Q: The target is anaerobic ribonucleoside-triphosphate reductase-activating protein from Clostridium.

Target sequence: MGRKIKLIDTIRLIGYNPCSLNEGVGLREVCYIAECTHKCPGCQNEKYWYEEGDLYKIDEVVDKLTKNPITDITISGGDGLTVQYENTLELLKRLKEKCNKNIWLYTGYTWEQLFSLNKAEVLKYIDVIVDGRFEISERDVTLKFRGSSSQRIIDVKESLRENNVKEFKL

Starting minibinder: QSFEDQLREFRRLSRRQKIFVLEQLYEEGDFGPDSRVGRFLRHYGGGNFDRLTDRQLDQAFAYILYALRQ

Co-folded model of the target and the binder:
């Protein structure tokens, strides 16, 4: 098979927050990945479903997210594991090569779906994943770092070690 | 997230992180010198968050949160 290796060098983003206290524990810089295929009813990020965002070189995004030594990183958006999975994976790889920052990722997929869809490789490069679709029937404004009780905050390394979903302790 | 949850997360930050957050929010929020946080900063910090105590940094954050919930 003579297929050439495709170089992934860009990613589309719809936003960036240099200073968040509500998208993961601690002070976070948040990168919002464009597009989402989940289209959850009542989603607070409905705007991001269809917005293509702007095109950036991954190395520029890495430089931006690693420049400030007092922040950690959250990957959110639409859903970086849907349309732009390979680009998000490459971003995460380069982030881990450049820094030791704590990384959170939000997705509408469940932990179990990541394995069945062959998307579990990203788990090597993140510390916490907030998984699951927003479900308006389970909406709870008192929850920390998630909008509905249908979502889980998962300790990735502990869950991989034990081969079982382990909740991240807040 | 409740108001108390946001305060709790802020209080866990280091002094350097607290100052960074306040500078970002103060600039982004376009607070005037006569705002509650503006007067507080001027009175206790001479216009500089770096001159506030940790307790005063926490109080400045609370003023900003109150203003943003308007």
């Amino acid at each position: 098979m003579g297929r050439k290796i495709k170089l992934i060098d860009t990613i589309r983003l719809i936003g960036y927050n240099p200073c968040s206290l509500n998208e993961g524990v601690g002070l976070r810089e948040v990168c919002y990945i464009a597009e989402c295929t989940h289209k959850c009813p009542g989603c607070q990020n409905e705007k991001y479903w269809y917005e293509e965002g702007d095109l950036y070189k991954i190395d520029e995004v890495v430089d931006k997210l690693t420049k400030n030594p007092i922040t950690d990183i959250t990957i959110s958006g639409g859903d970086g594991l849907t349309v732009q999975y390979e680009n998000t994976l490459e971003l995460l790889k380069r982030l881990k090569e450049k820094c030791n920052k704590n990384i959170w990722l939000y997705t509408g997929y469940t932990w179990e779906q990541l394995f069945s869809l062959n998307k579990a490789e990203v788990l090597k490069y993140i510390d916490v994943i907030v998984d699951g679709r927003f479900e308006i029937s389970e909406r709870d404004v008192t929850l920390k770092f998630r909008g509905s009780s249908s979502q889980r905050i998962i300790d990735v390394k502990e869950s991989l070690r034990e081969n079982n979903v382990k909740e991240f302790k807040l | 997230q409740s108001f108390e949850d946001q305060l709790r997360e802020f209080r866990r930050l280091s002094r350097r992180q607290k100052i960074f957050v306040l500078e970002q929010l103060y600039e982004e929020g376009d607070f005037g010198p006569d705002s509650r946080v503006g007067r507080f900063l001027r009175h206790y910090g001479g216009g500089n968050f770096d001159r506030l105590t940790d307790r005063q940094l926490d109080q400045a954050f609370a003023y900003i949160l109150y203003a943003l919930r308007q």

A: All structures and changes in binding here are computed predictions, not measurements.

Q: On the binder, F10 in helix 1 touches target L21. In helix 2, R16 touches target I70, while Q17 meets target L27 and I70 and hydrogen-bonds to the I70 backbone. What do F10W, R16D and Q17M do together?

A: Predicted affinity falls sharply. No reliable pose emerges, so the loss cannot be traced to one substitution.

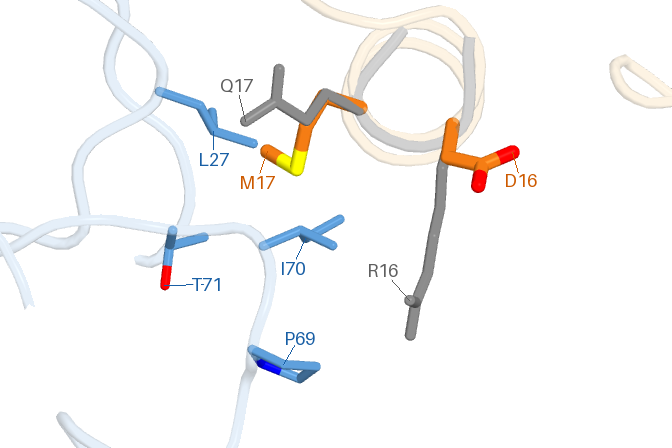
Q17M and R16D are overlaid on the parent's pose near target L27 and I70, with old side chains gray, new ones orange and target residues blue. Only one of the repeated predictions is pictured each time, with dashes for its possible hydrogen bonds; the text counts only contacts that most of the models share.

Q: Binder Q1, in the opening loop, rests on target K144 and shares a backbone hydrogen bond with target V141. What about Q1M?

A: It is expected to enhance affinity, and this mutant becomes the parent. M1 keeps both contacts and adds target F145, probably because a flexible, nonpolar side chain suits that aromatic ring.

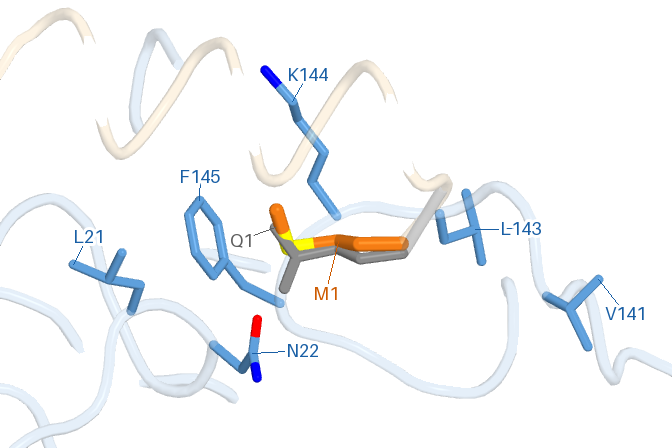
Q1M is shown with target V141, K144 and F145.

Q: Binder D5, in helix 1, lies against target K144. How does D5I fare?

A: It ranks lower. I5 touches target T142 and K144, but the binder loses its hydrogen bond from M1 to target V141, plus contacts with target G26 and C19. A polar residue may fit better beside the lysine.

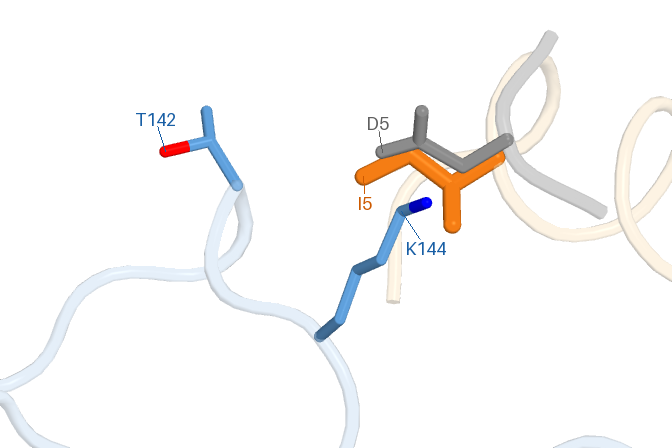
D5I is shown with target T142 and K144.

Q: What if binder F10, which sits on target L21, becomes lysine in F10K?

A: That is predicted to be strongly deleterious, and the binder cannot be placed with confidence. A charged group is likely a poor partner for the leucine.

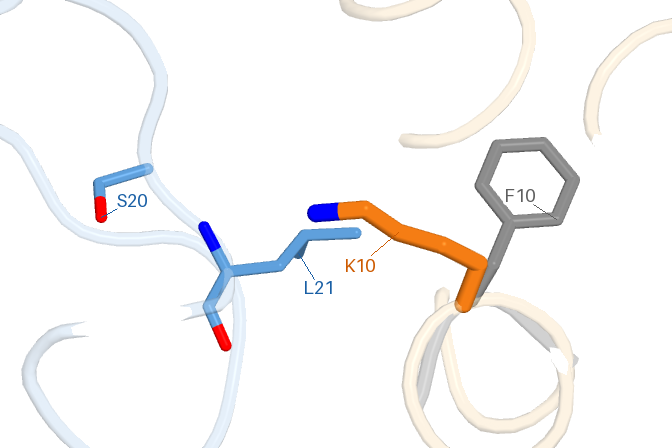
F10K is overlaid on the parent's pose beside target S20 and L21.

Q: Binder M1 contacts target V141, K144 and F145, and F20 in helix 2 covers target C19, L27 and I70. What happens with M1S and F20L?

A: The mutant underperforms badly in silico, with no dependable pose. Both substitutions shrink a nonpolar contact residue, so either could be responsible.

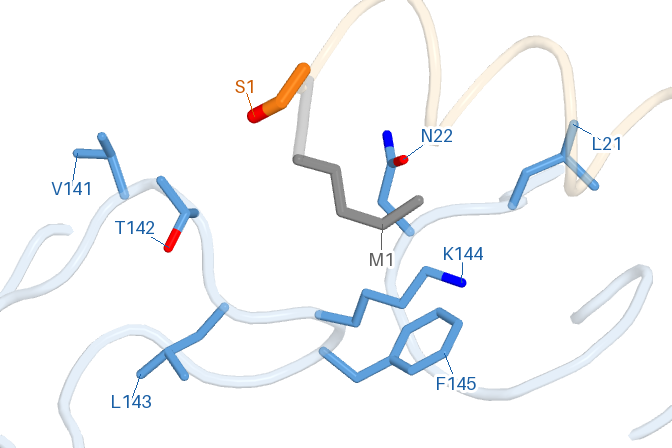
M1S is overlaid on the parent's pose near target V141, K144 and F145.

Q: And F20L alone, at that patch of target C19, L27 and I70?

A: It ranks far lower, again without a trustworthy pose, so the drop does not require M1S. Leucine is hydrophobic too, but probably lacks the ring's reach and broad face.

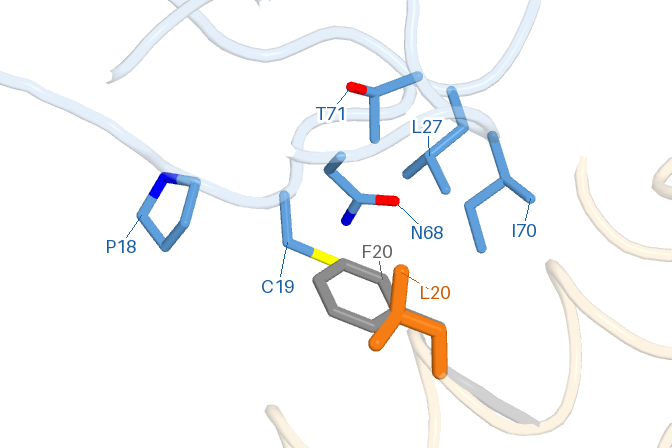
F20L is overlaid on the parent's pose by target C19, L27 and I70.

Q: Binder Q24, a helical turn beyond F20, also touches target C19. What comes of F20Y with Q24T?

A: Predicted affinity rises, and both carry forward. Y20 keeps the ring's contacts and hydrogen-bonds to the backbone of target P18, while T24 meets target P18 and C19. Binder L25 gains contact with target C19 as binder V21 loses it, and binder L13 leaves target G26. The tyrosine hydroxyl plausibly adds a polar anchor without sacrificing packing, though neither substitution is isolated.

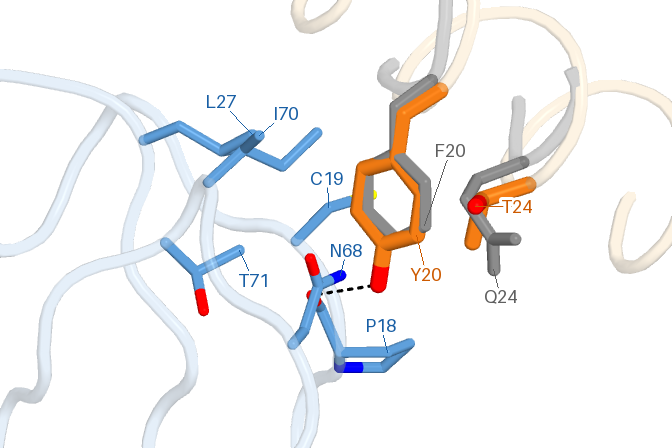
F20Y and Q24T are shown with target P18, C19, L27 and I70.

Q: Binder E28 in helix 2 only grazes target P18, and binder N48, in a loop, has no consistent partner. What about E28Q with N48D?

A: The pair is predicted to be neutral, so the parent stays. Q28 still only brushes the proline and D48 finds no steady contact, which likely explains the indifference.

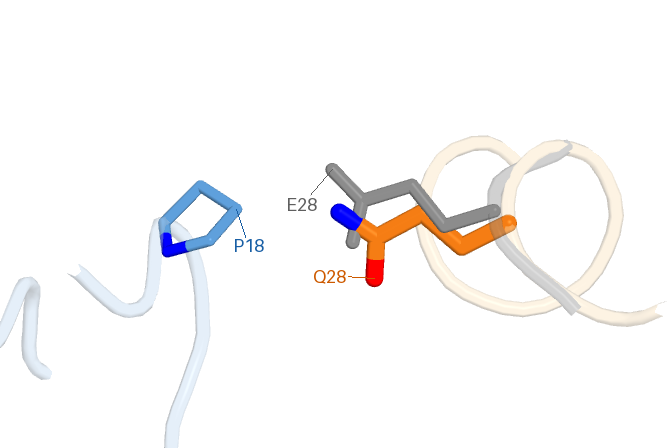
E28Q is shown with target P18.

Q: Near the binder's N-terminus, S2 skims target V141, D5 touches target K144, and Q6 touches target N22. How do S2T, D5Q and Q6L do?

A: This mutant outperforms the parent in silico and replaces it. T2 rests on target T142. Q5 touches target T142 and K144 and hydrogen-bonds to the T142 backbone, while L6 settles against target L21. An amide that can donate a hydrogen bond and a leucine pairing may both help, but their shares cannot be separated.

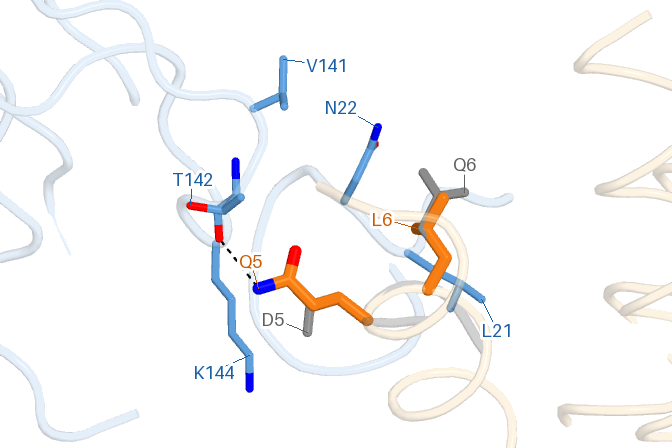
D5Q and Q6L are shown with target L21, N22, T142 and K144.

Q: Binder L13, in the loop after helix 1, touches target L21, and Y20 engages target P18, C19, L27 and I70. What follows from L13V and Y20R?

A: They are expected to reduce affinity greatly, and no convincing pose remains. Placing arginine on a nonpolar patch is a likely cause, although the shorter valine could contribute.

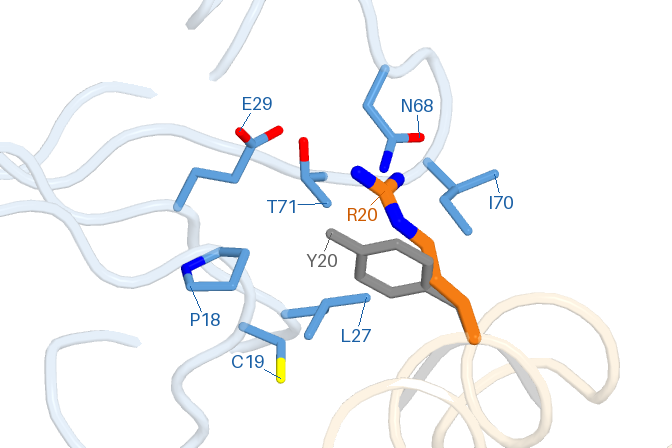
Y20R is overlaid on the parent's pose near target P18, C19, L27 and I70.

Q: Binder E9, in helix 1, forms a salt bridge with target K144. What if E9W accompanies L13I, at the contact with target L21?

A: Predicted affinity falls steeply, leaving the pose uncertain. Tryptophan cannot form the salt bridge, and isoleucine branches closer to the backbone than leucine; either might matter.

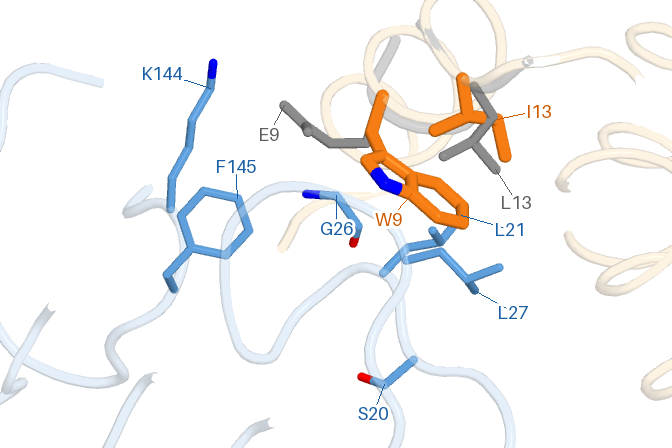
E9W and L13I are overlaid on the parent's pose near target L21, K144 and F145.

Q: Binder T2 lies against target T142. How about T2I?

A: It ranks far lower. The binder adopts a different pose, with I2 on target G26. Losing the hydroxyl may disfavor the earlier arrangement, but the contacts do not explain so large a loss.

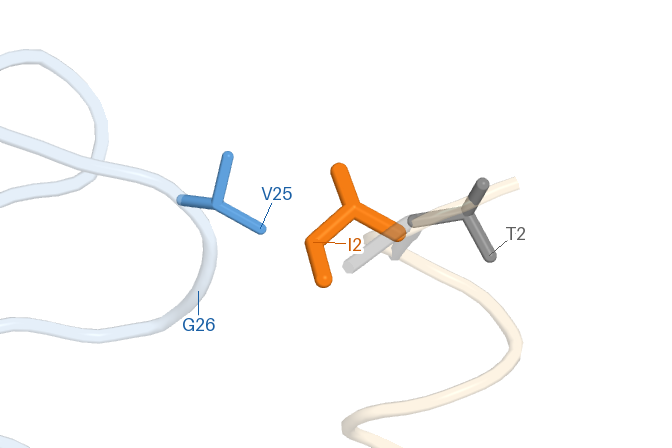
T2I is shown near target V25 and G26, with the parent overlaid on the new pose.

Q: Binder R16 touches target I70, E28 now rests on target P18, and the binder's loop residue G32 has no lasting contact. What do R16E, E28M and G32S do?

A: Together they are predicted to be highly deleterious. M28 keeps the proline contact and S32 remains unengaged, but E16 loses target I70 and binder L6 loses target L21. The charge reversal is a suspect, since R16D also appears in a low-ranking mutant, but neither comes alone.

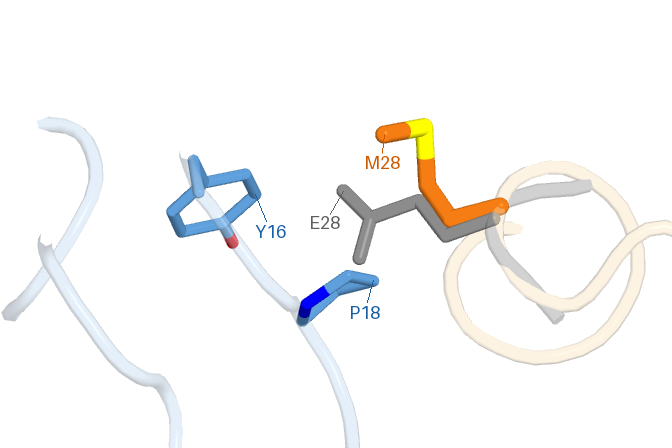
E28M is shown near target Y16 and P18, with the parent overlaid on the new pose.

Q: What does R16L alone do at that contact with target I70?

A: Predicted affinity is about unchanged, and the parent is kept. L16 hardly reaches the isoleucine, suggesting that neither close packing nor positive charge is essential here.

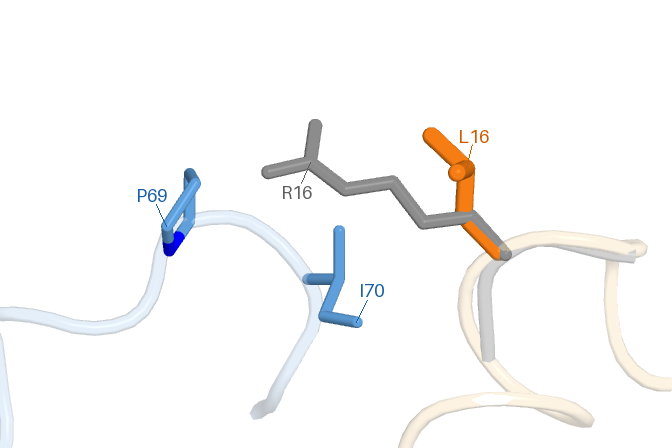
R16L is shown with target P69 and I70.

Q: Binder M1 now contacts target N22, V141, K144 and F145. Binder Q5 engages target T142 and K144, and L25 in helix 2 touches target C19. What about M1G, Q5T and L25M?

A: The mutant ranks about level with the parent, which stays. The pose changes: G1 and T5 make no stable contacts, while M25 touches target C19 and L27. The new arrangement may offset the lost N-terminal contacts.

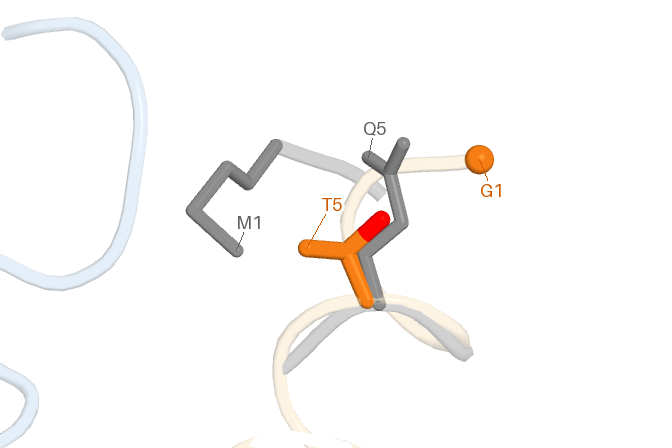
M1G and Q5T are shown with the parent overlaid on the new pose and no target residue close enough to draw.

Q: With binder M1 beside target K144 and F145, and Y20 spanning target C19, L27 and I70, how do M1K and Y20Q fare?

A: They underperform severely in silico. In an altered pose, K1 only skims target V25, G26, I70 and D72, and Q20 touches target K67 and hydrogen-bonds to its backbone. Losing the ring probably hurts, as with F20L, though the new lysine may also be repelled by target K144.

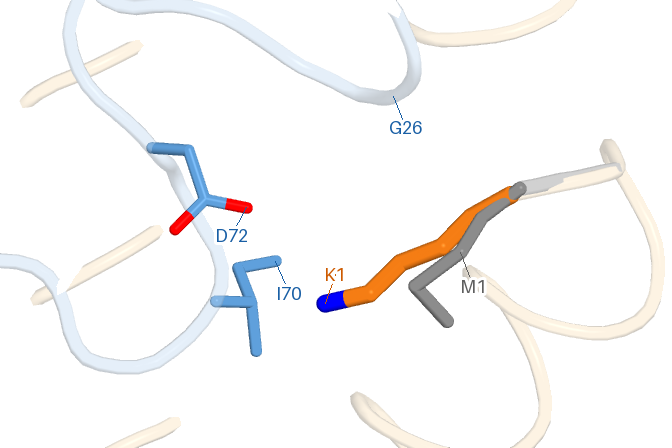
M1K is shown near target G26, I70 and D72, with the parent overlaid on the new pose.

Q: Binder Q5 hydrogen-bonds to target T142 beside K144, and F10 sits on target L21. What is the effect of Q5R with F10L?

A: The pair is expected to reduce affinity sharply, and yields no reliable pose. Arginine may repel target K144, and leucine may cover target L21 less well than a ring does.

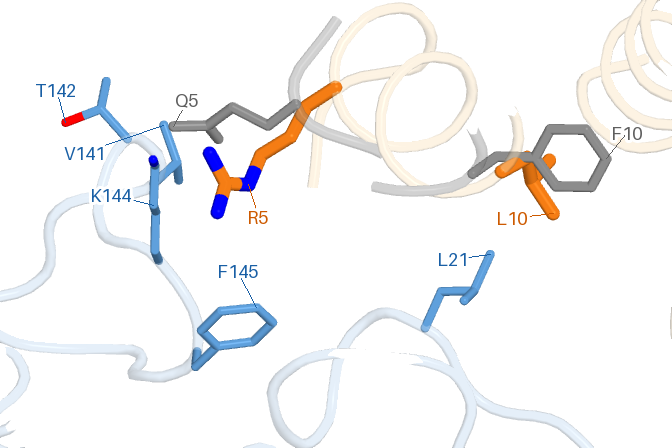
Q5R and F10L are shown with target L21, T142 and K144.

Q: Which design is best overall?

A: The parent carrying Q1M, S2T, D5Q, Q6L, F20Y and Q24T. It ranks far higher than the start, and its interface is predicted with confidence.

Final sequence: MTFEQLLREFRRLSRRQKIYVLETLYEEGDFGPDSRVGRFLRHYGGGNFDRLTDRQLDQAFAYILYALRQ

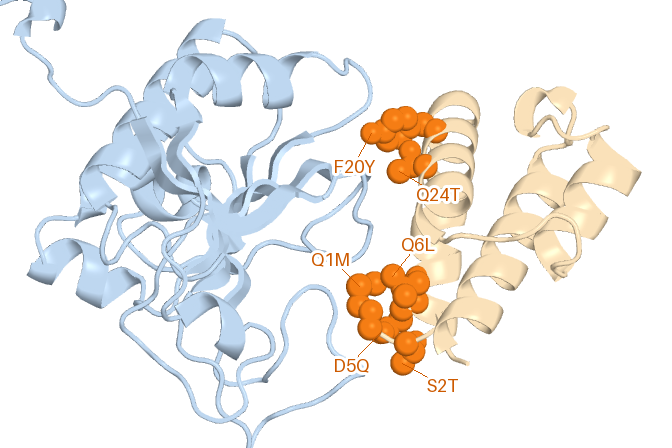
The final complex has the target in pale blue and the binder in pale orange, with side chains that differ from the start as orange spheres.

Q: What does this target want from a binder?

A: The predictions favor nonpolar packing against its loops, edged with hydrogen bonds to their backbone. Binder position 20 does best with an aromatic ring over target C19, L27 and I70, especially tyrosine bonding to target P18, accompanied by binder T24. Binder F10 sits on target L21 alongside binder L6, L13 and F61, while binder Q17 bonds to the backbone of target I70.

Along the target loop from V141 to F145, the favored binder has methionine at 1, threonine at 2, glutamine at 5 and a glutamate at 9 that pairs with target K144, although another pose manages without M1 and Q5. Binder positions 16, 28 and 48 tolerate some change.

The predictions argue most directly against F10K, F20L, T2I and, less strongly, D5I. Acidic residues at binder position 16, valine or isoleucine at 13, and other replacements of binder E9, F10 or Y20 also look risky, but that evidence comes only from combined substitutions.